# An antibody against L-rhamnose mutarotase, swap by swap

Let's begin with the starting design, an antibody Fv that sat across loops of L-rhamnose mutarotase and reached onto neighboring helical and strand residues. Nothing here was measured: structures and binding effects alike were computed predictions.

Target: MIRKAFVMQVNPDAHEEYQRRHNHIWPELEAVLKAHGAHHYAIYLDKERHLLFATVEIESEARWEAVASTEVCQRWWKYMREVMPSNPDNSPLSAELKEVFYLA

Starting antibody: VH: EVKLVESGGGLVKPGGSLKLSCAASGFTISSYDMSWVRQTPEKRLEWVVSIFKNGVINYLDSVKGRFTVSRDNARNILYLQMTSLRSEDTAMYFCARESKDKYITYYYMDVWGAGTSVTVSS VL: DVLMTQTPLSLPVSLGDQASISCRSSQTIVEFLGYYPFDWFLQKPGQSPKLLIYKGSSRFSGVPDRFSGSGSGTDFTLKISRVEAEDLGVYYCFQSYYVPRTFGGGTKLEIK

The two are predicted to dock like this:
Amino acid sequence: MIRKAFVMQVNPDAHEEYQRRHNHIWPELEAVLKAHGAHHYAIYLDKERHLLFATVEIESEARWEAVASTEVCQRWWKYMREVMPSNPDNSPLSAELKEVFYLA
Amino acid sequence: EVKLVESGGGLVKPGGSLKLSCAASGFTISSYDMSWVRQTPEKRLEWVVSIFKNGVINYLDSVKGRFTVSRDNARNILYLQMTSLRSEDTAMYFCARESKDKYITYYYMDVWGAGTSVTVSS
Amino acid sequence: DVLMTQTPLSLPVSLGDQASISCRSSQTIVEFLGYYPFDWFLQKPGQSPKLLIYKGSSRFSGVPDRFSGSGSGTDFTLKISRVEAEDLGVYYCFQSYYVPRTFGGGTKLEIK
């Protein structure tokens, strides 16, 4: 398992809407993430800075990257663009974080 | 050396069609996001379309439905099929490679071709 | 669509002078981790545009350190600390925060 962490941003006025959309994540998106080997996917909000900190465990980099080519992920990104800074392909602006400590 | 060479421009009447080509060398076109940008006779730059390696395509609204971007990965060529051309489509058309930043997921046009000229006139 | 307004339209300078070019967006370009989805290009006569500054203030590979980008929100500035002859051409700002991505109208840098 590979551990990944990354930071994204949510619009200052969209914290509750961001959470609401994830509370009942699309079943099709959940299925795609699991089928591509994603586990223990968690997103934490820093309300003061409007930052989202995500952690996920993945089975392979290639399968994780392939999620971006799925129709459901692209539809989810377009939907989520309304509440967060995003790239021209609708993917979230993000930065990958380096792991500096892990305790099993 | 990374290089982009456009071709296929010309003079066409309103309502006509042209297919532009952008031949890439020094990199594999399927590994990068690509864009078309045009420059009007007034020297205004206008983003036209981006095609991302994940399959997303975004068009400028005024060309949506008339222009189609595509790739030929075997020949390493990006295409822009233009139909229902209008006088306001008259421009120099550039293709550009989009690179992603090392740190954040930010796309920027790092390599441009020399352009190919399209004139739409009666 | 986001309008990108550059001033001045034409900027005559002497070699060795400092030059400053302003770009104002009609909507806020939101910062992400100290960076902006905002670039500067230079188009020399007879050439295609070339990237100078990306992410608001980062110099692209091979760009001299006399070029600097700054700004936030709606106001962005490109500065050239000592203008050289090879700096002549038209400068364009460009935003990628909103779709459609949009360019400014250009600023022509010229000698005398």

I'll mark antibody residues HC for heavy chain and LC for light chain, numbered sequentially along each. Unmarked residues belong to the target.

At the center, HC F52, LC V99 and LC R101 gathered around P88, while HC N54 and HC Y107 hydrogen-bonded to D89. HC T105 bonded to N87, P92 and S94, and LC F32 lay against M8, Q9, L93 and S94. Each variant was built on the best design so far, the incumbent.

## HC Y107F + LC P37I

When you put HC Y107F + LC P37I into the binder, predicted affinity held. Without its hydroxyl, HC F107 lost the D89 hydrogen bond, and its packing moved from N87 to P88 and D89. LC I37 reached L93. Gains and losses may have canceled, and the starting design stayed.

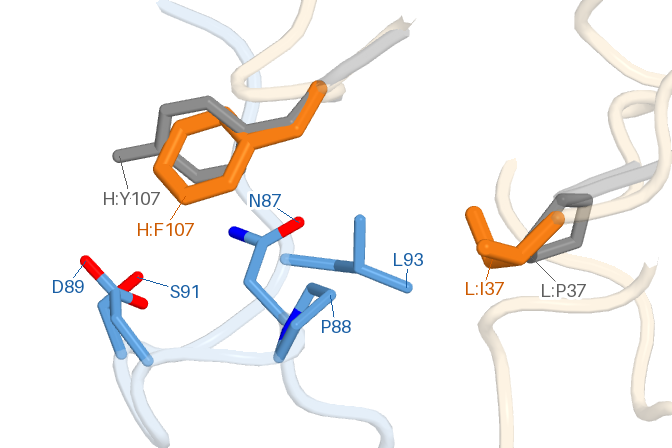
HC Y107F + LC P37I near N87, P88, D89 and L93, with old side chains gray, new ones orange and target residues blue. Only one of the repeated predictions is pictured each time, with dashes for its possible hydrogen bonds; a bond that most other predictions lack is treated as absent in the text.

## HC G55A + LC S96Y

Note that HC G55A + LC S96Y was expected to weaken the complex. Faint contacts with Q74 and P88, respectively, disappeared, as did the backbone hydrogen bond from LC Y97 to R81. Perhaps one or both larger side chains fitted poorly. Neither was kept.

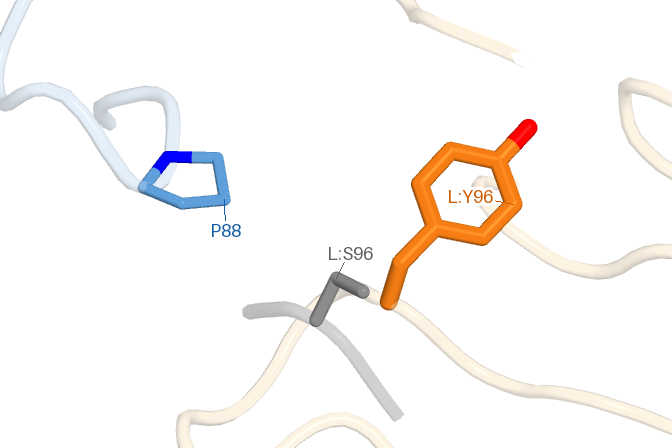
LC S96Y beside target P88.

## HC D33H + LC R101S

For variant HC D33H + LC R101S, predicted affinity was higher than the incumbent's. HC H33 brushed D89, where the aspartate had made no lasting contact, so removing a negative charge may have eased repulsion. LC S101 gave up the arginine's packing on P88. Elsewhere, LC L33 gained a backbone hydrogen bond to Q9, and the R81 bond went. This became the incumbent.

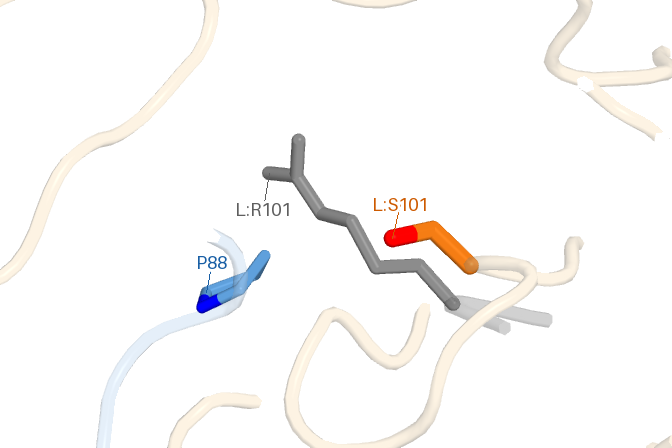
LC R101S beside target P88.

## HC T105S

If I had to sum up the prediction for HC T105S in a word, it'd be neutral. Serine lost threonine's packing on S94 but preserved its hydrogen bonds and added another to N87. The methyl group seemed dispensable, though the incumbent kept it.

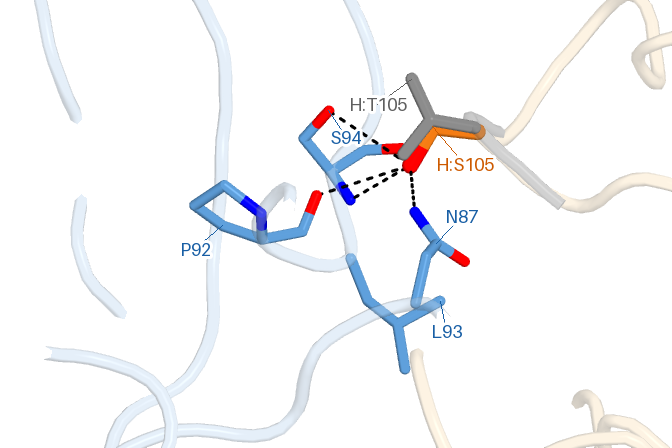
HC T105S among target N87, P92, L93 and S94.

## HC G55D + LC L33K

In silico, affinity declined with HC G55D + LC L33K. HC D55 lost glycine's light touch on Q74, and LC K33 traded the Q9 backbone bond for packing against V7 and A95. Either loss, or either new charge, could have been responsible. Both swaps were dropped.

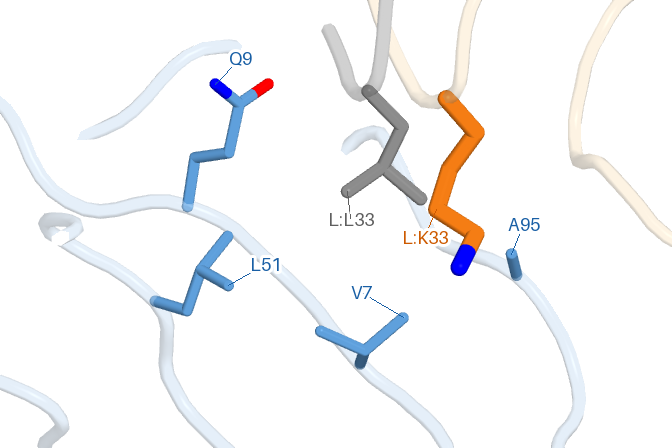
LC L33K near target V7, Q9, L51 and A95.

## HC H33K + HC Y103N

The summary for HC H33K + HC Y103N was a neutral change in predicted binding. Lysine lost histidine's slight contact with D89. HC N103 formed a backbone-to-backbone bond with E96, which tyrosine had only grazed, and HC K53 gained a salt bridge to E65. These new polar contacts brought no net benefit, so the incumbent stood.

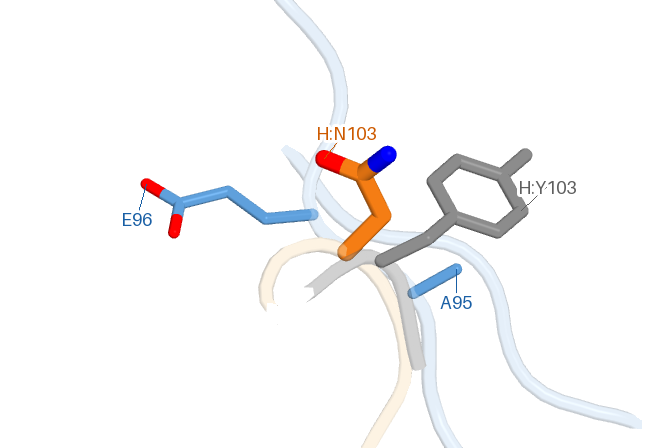
HC Y103N beside target A95 and E96.

## LC S101R

When you put the arginine back with LC S101R, predicted affinity rose. Its long side chain rested on P88, which serine had not reached, and LC Y97 regained its R81 bond, although HC N58 lost its bond to the P88 backbone. This new incumbent differed from the start only by HC D33H, so the histidine had evidently carried the earlier gain.

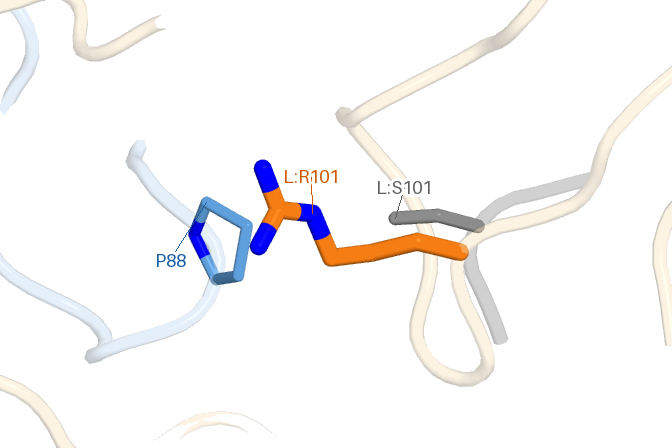
LC S101R beside target P88.

## LC F32L + LC L33I

Notice that LC F32L + LC L33I was expected to loosen the complex. LC L32 kept phenylalanine's neighbors and added A95, but may have filled the space less well than a flat ring. LC I33 touched V7 and lost the Q9 bond, while contacts around HC N54 rearranged. The pair was discarded.

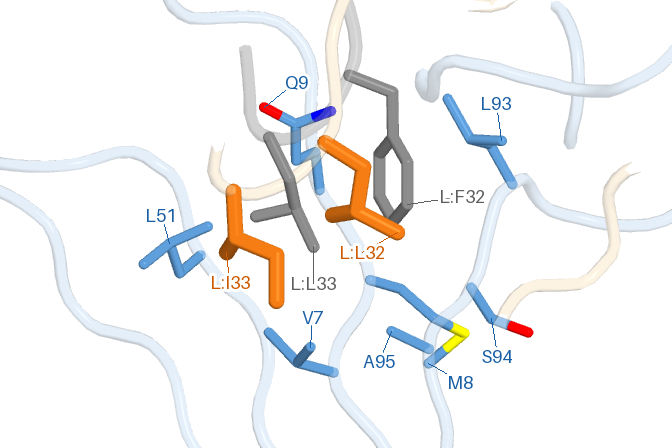
LC F32L + LC L33I near target V7, M8, Q9, L93, S94 and A95.

## HC H33D + LC V30P

Variant HC H33D + LC V30P had far lower predicted affinity than the incumbent. Aspartate undid the helpful histidine swap and lost touch with D89. LC P30 lost valine's packing on P85, and neighboring LC E31 lost its backbone bond to Q9, suggesting that rigid proline distorted the loop. Neither went forward.

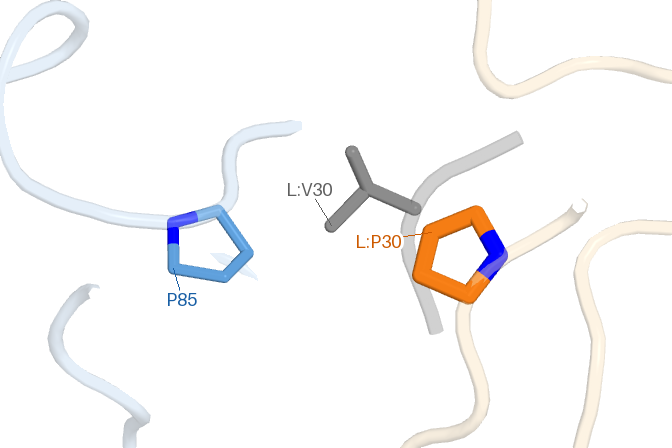
LC V30P beside target P85.

## HC I104V + LC L33F

My word for the prediction on HC I104V + LC L33F would be worse, and by a wide margin. HC V104 settled against A95, which isoleucine had only skimmed. LC F33 packed against V7 and L51 but lost the Q9 bond, and hydrogen bonds from HC N54 to D89 and LC Y97 to R81 also went. The bulky ring may have shifted the fit. The incumbent remained.

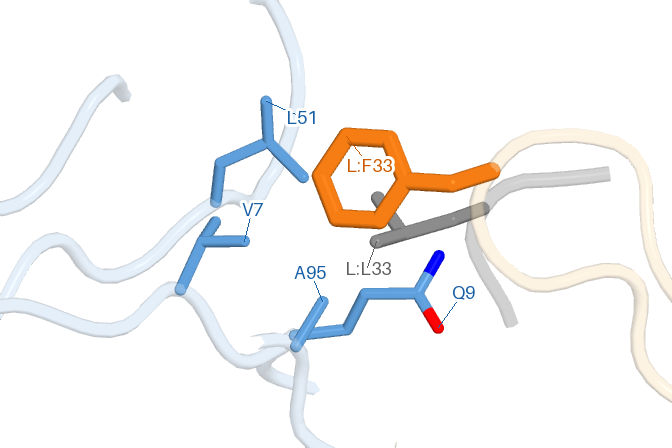
LC L33F near target V7, Q9, L51 and A95.

## HC K53S + LC E31D

In silico, affinity fell steeply with HC K53S + LC E31D. Beforehand, HC K53 had no stable target contact, and LC E31 bonded to Q9 through its backbone. The variant could not be placed reliably on the target, so contacts could not explain the drop. It was set aside.

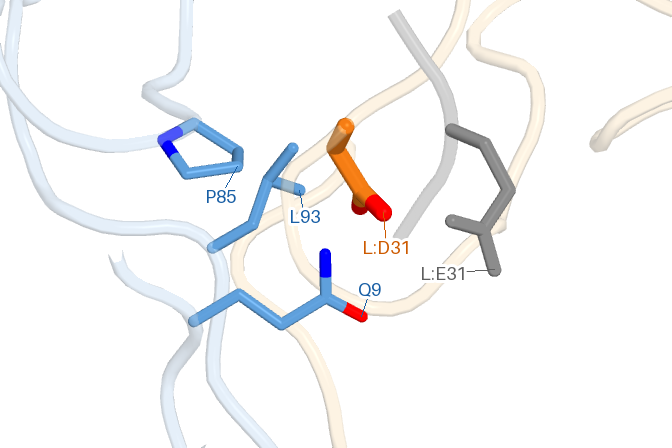
LC E31D, overlaid on the earlier design's pose, near target Q9, P85 and L93.

## HC Y103F + LC Y97W

In summary, HC Y103F + LC Y97W was a large predicted setback. HC F103 merely grazed A95, where tyrosine had packed. LC W97 kept P85 and reached L93 but lost the R81 bond, and LC V30 came off P85. I'd suspect crowding by the larger ring, though it was never tested alone. Both were rejected.

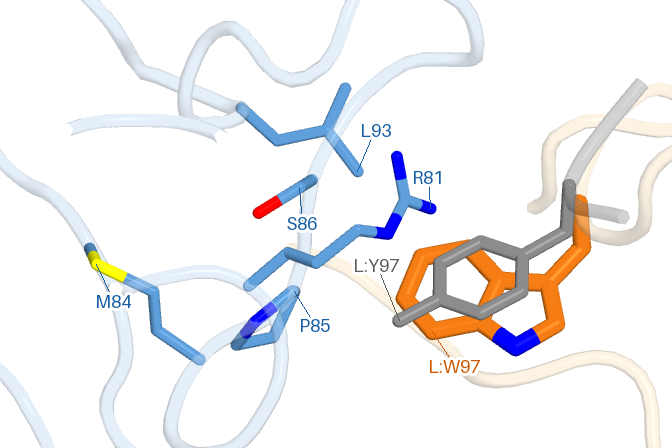
LC Y97W near target R81, P85 and L93.

## HC N54T

When you put in HC N54T, modelled affinity stayed level. Threonine retained the A68 packing and the backbone bond to Q74 but lost the hydrogen bond to D89, which apparently contributed little. The incumbent kept its asparagine.

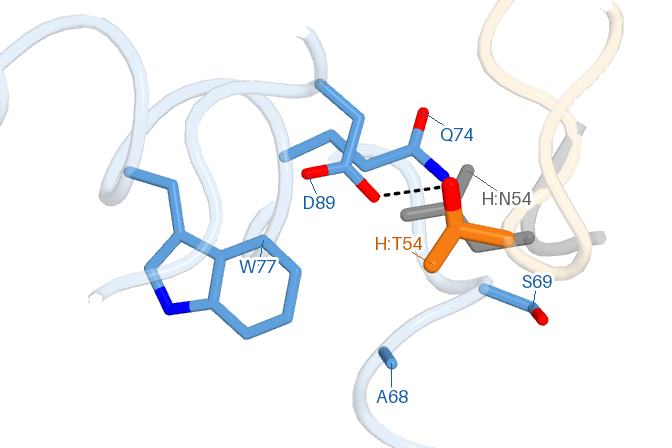
HC N54T near target A68, Q74 and D89.

## HC F52Y + LC S96N

Note that HC F52Y + LC S96N was expected to strengthen the complex. HC Y52 covered P88 and D89 as phenylalanine had, and LC N96, like serine, only brushed P88. LC Y97 gained packing on S86, but the contacts did not clearly explain the improvement or assign it to either swap. Both entered the incumbent.

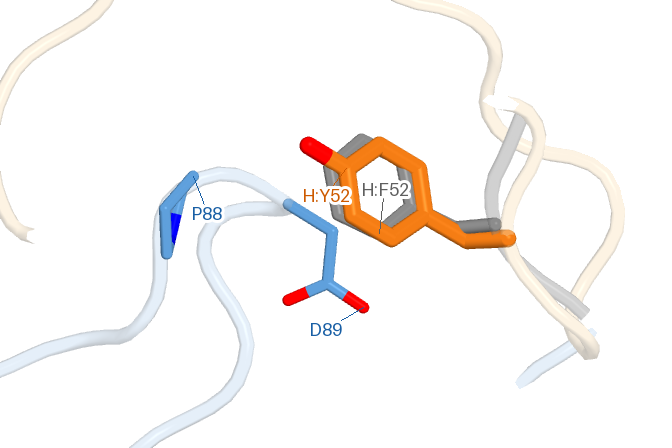
HC F52Y beside target P88 and D89.

## LC R101G

For variant LC R101G, computed affinity was lower. Glycine had no side chain to lay against P88, and LC Y97 lost both its R81 bond and its S86 packing. As the serine comparison had suggested, arginine seemed to support its loop as well as touch the target. It stayed.

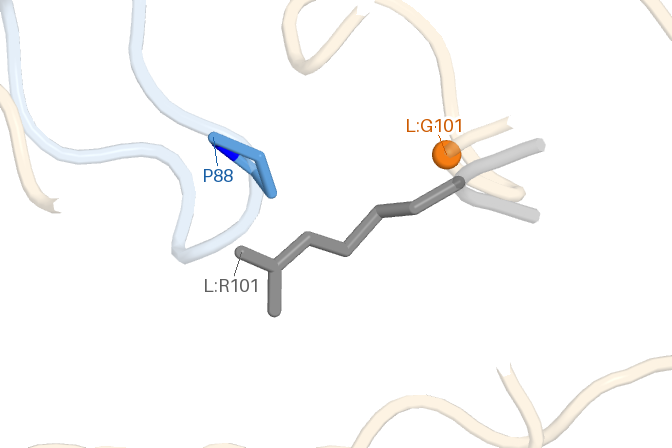
LC R101G beside target P88.

## HC Y103E

In a word, the prediction for HC Y103E was neutral. Glutamate, like tyrosine, only skimmed S94, A95 and E96, probably too loosely for ring or charge to matter. The incumbent was unchanged.

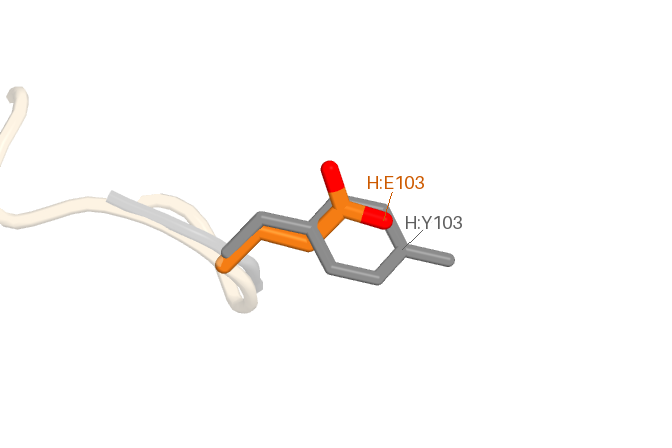
HC Y103E, with no target residue close enough to be drawn.

## HC D33H + HC F52Y + LC S96N

The best design overall carried these swaps. Its predicted binding was far better than the starting design's, and its interface was modelled with confidence.

Final antibody: VH: EVKLVESGGGLVKPGGSLKLSCAASGFTISSYHMSWVRQTPEKRLEWVVSIYKNGVINYLDSVKGRFTVSRDNARNILYLQMTSLRSEDTAMYFCARESKDKYITYYYMDVWGAGTSVTVSS VL: DVLMTQTPLSLPVSLGDQASISCRSSQTIVEFLGYYPFDWFLQKPGQSPKLLIYKGSSRFSGVPDRFSGSGSGTDFTLKISRVEAEDLGVYYCFQNYYVPRTFGGGTKLEIK

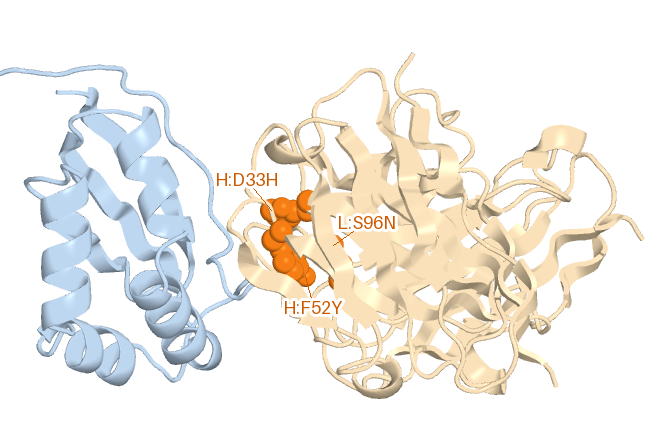
The final complex, with the target pale blue, the antibody pale orange and side chains changed from the start as orange spheres.

So what did this target want? Around P88 and D89, the predictions favored an aromatic ring at HC 52, a long arginine at LC 101, and histidine over aspartate at HC 33. HC Y52 and LC N96 earned their credit only as a pair. Along N87 to S94, either small hydroxyl side chain served at HC 105. HC 103 appeared tolerant, and HC 54 accepted threonine.

Around Q9, R81 and P85, the predictions favored keeping hydrophobic LC V30 and LC L33, acidic LC E31, and aromatic LC F32 and LC Y97. Every variant that altered those, or HC G55, fared worse, though each carried a second swap. On that evidence, I'd avoid shortening LC R101, putting proline or bigger rings into those light-chain loop positions, or trading the backbone hydrogen bonds to Q9 for extra hydrophobic contact.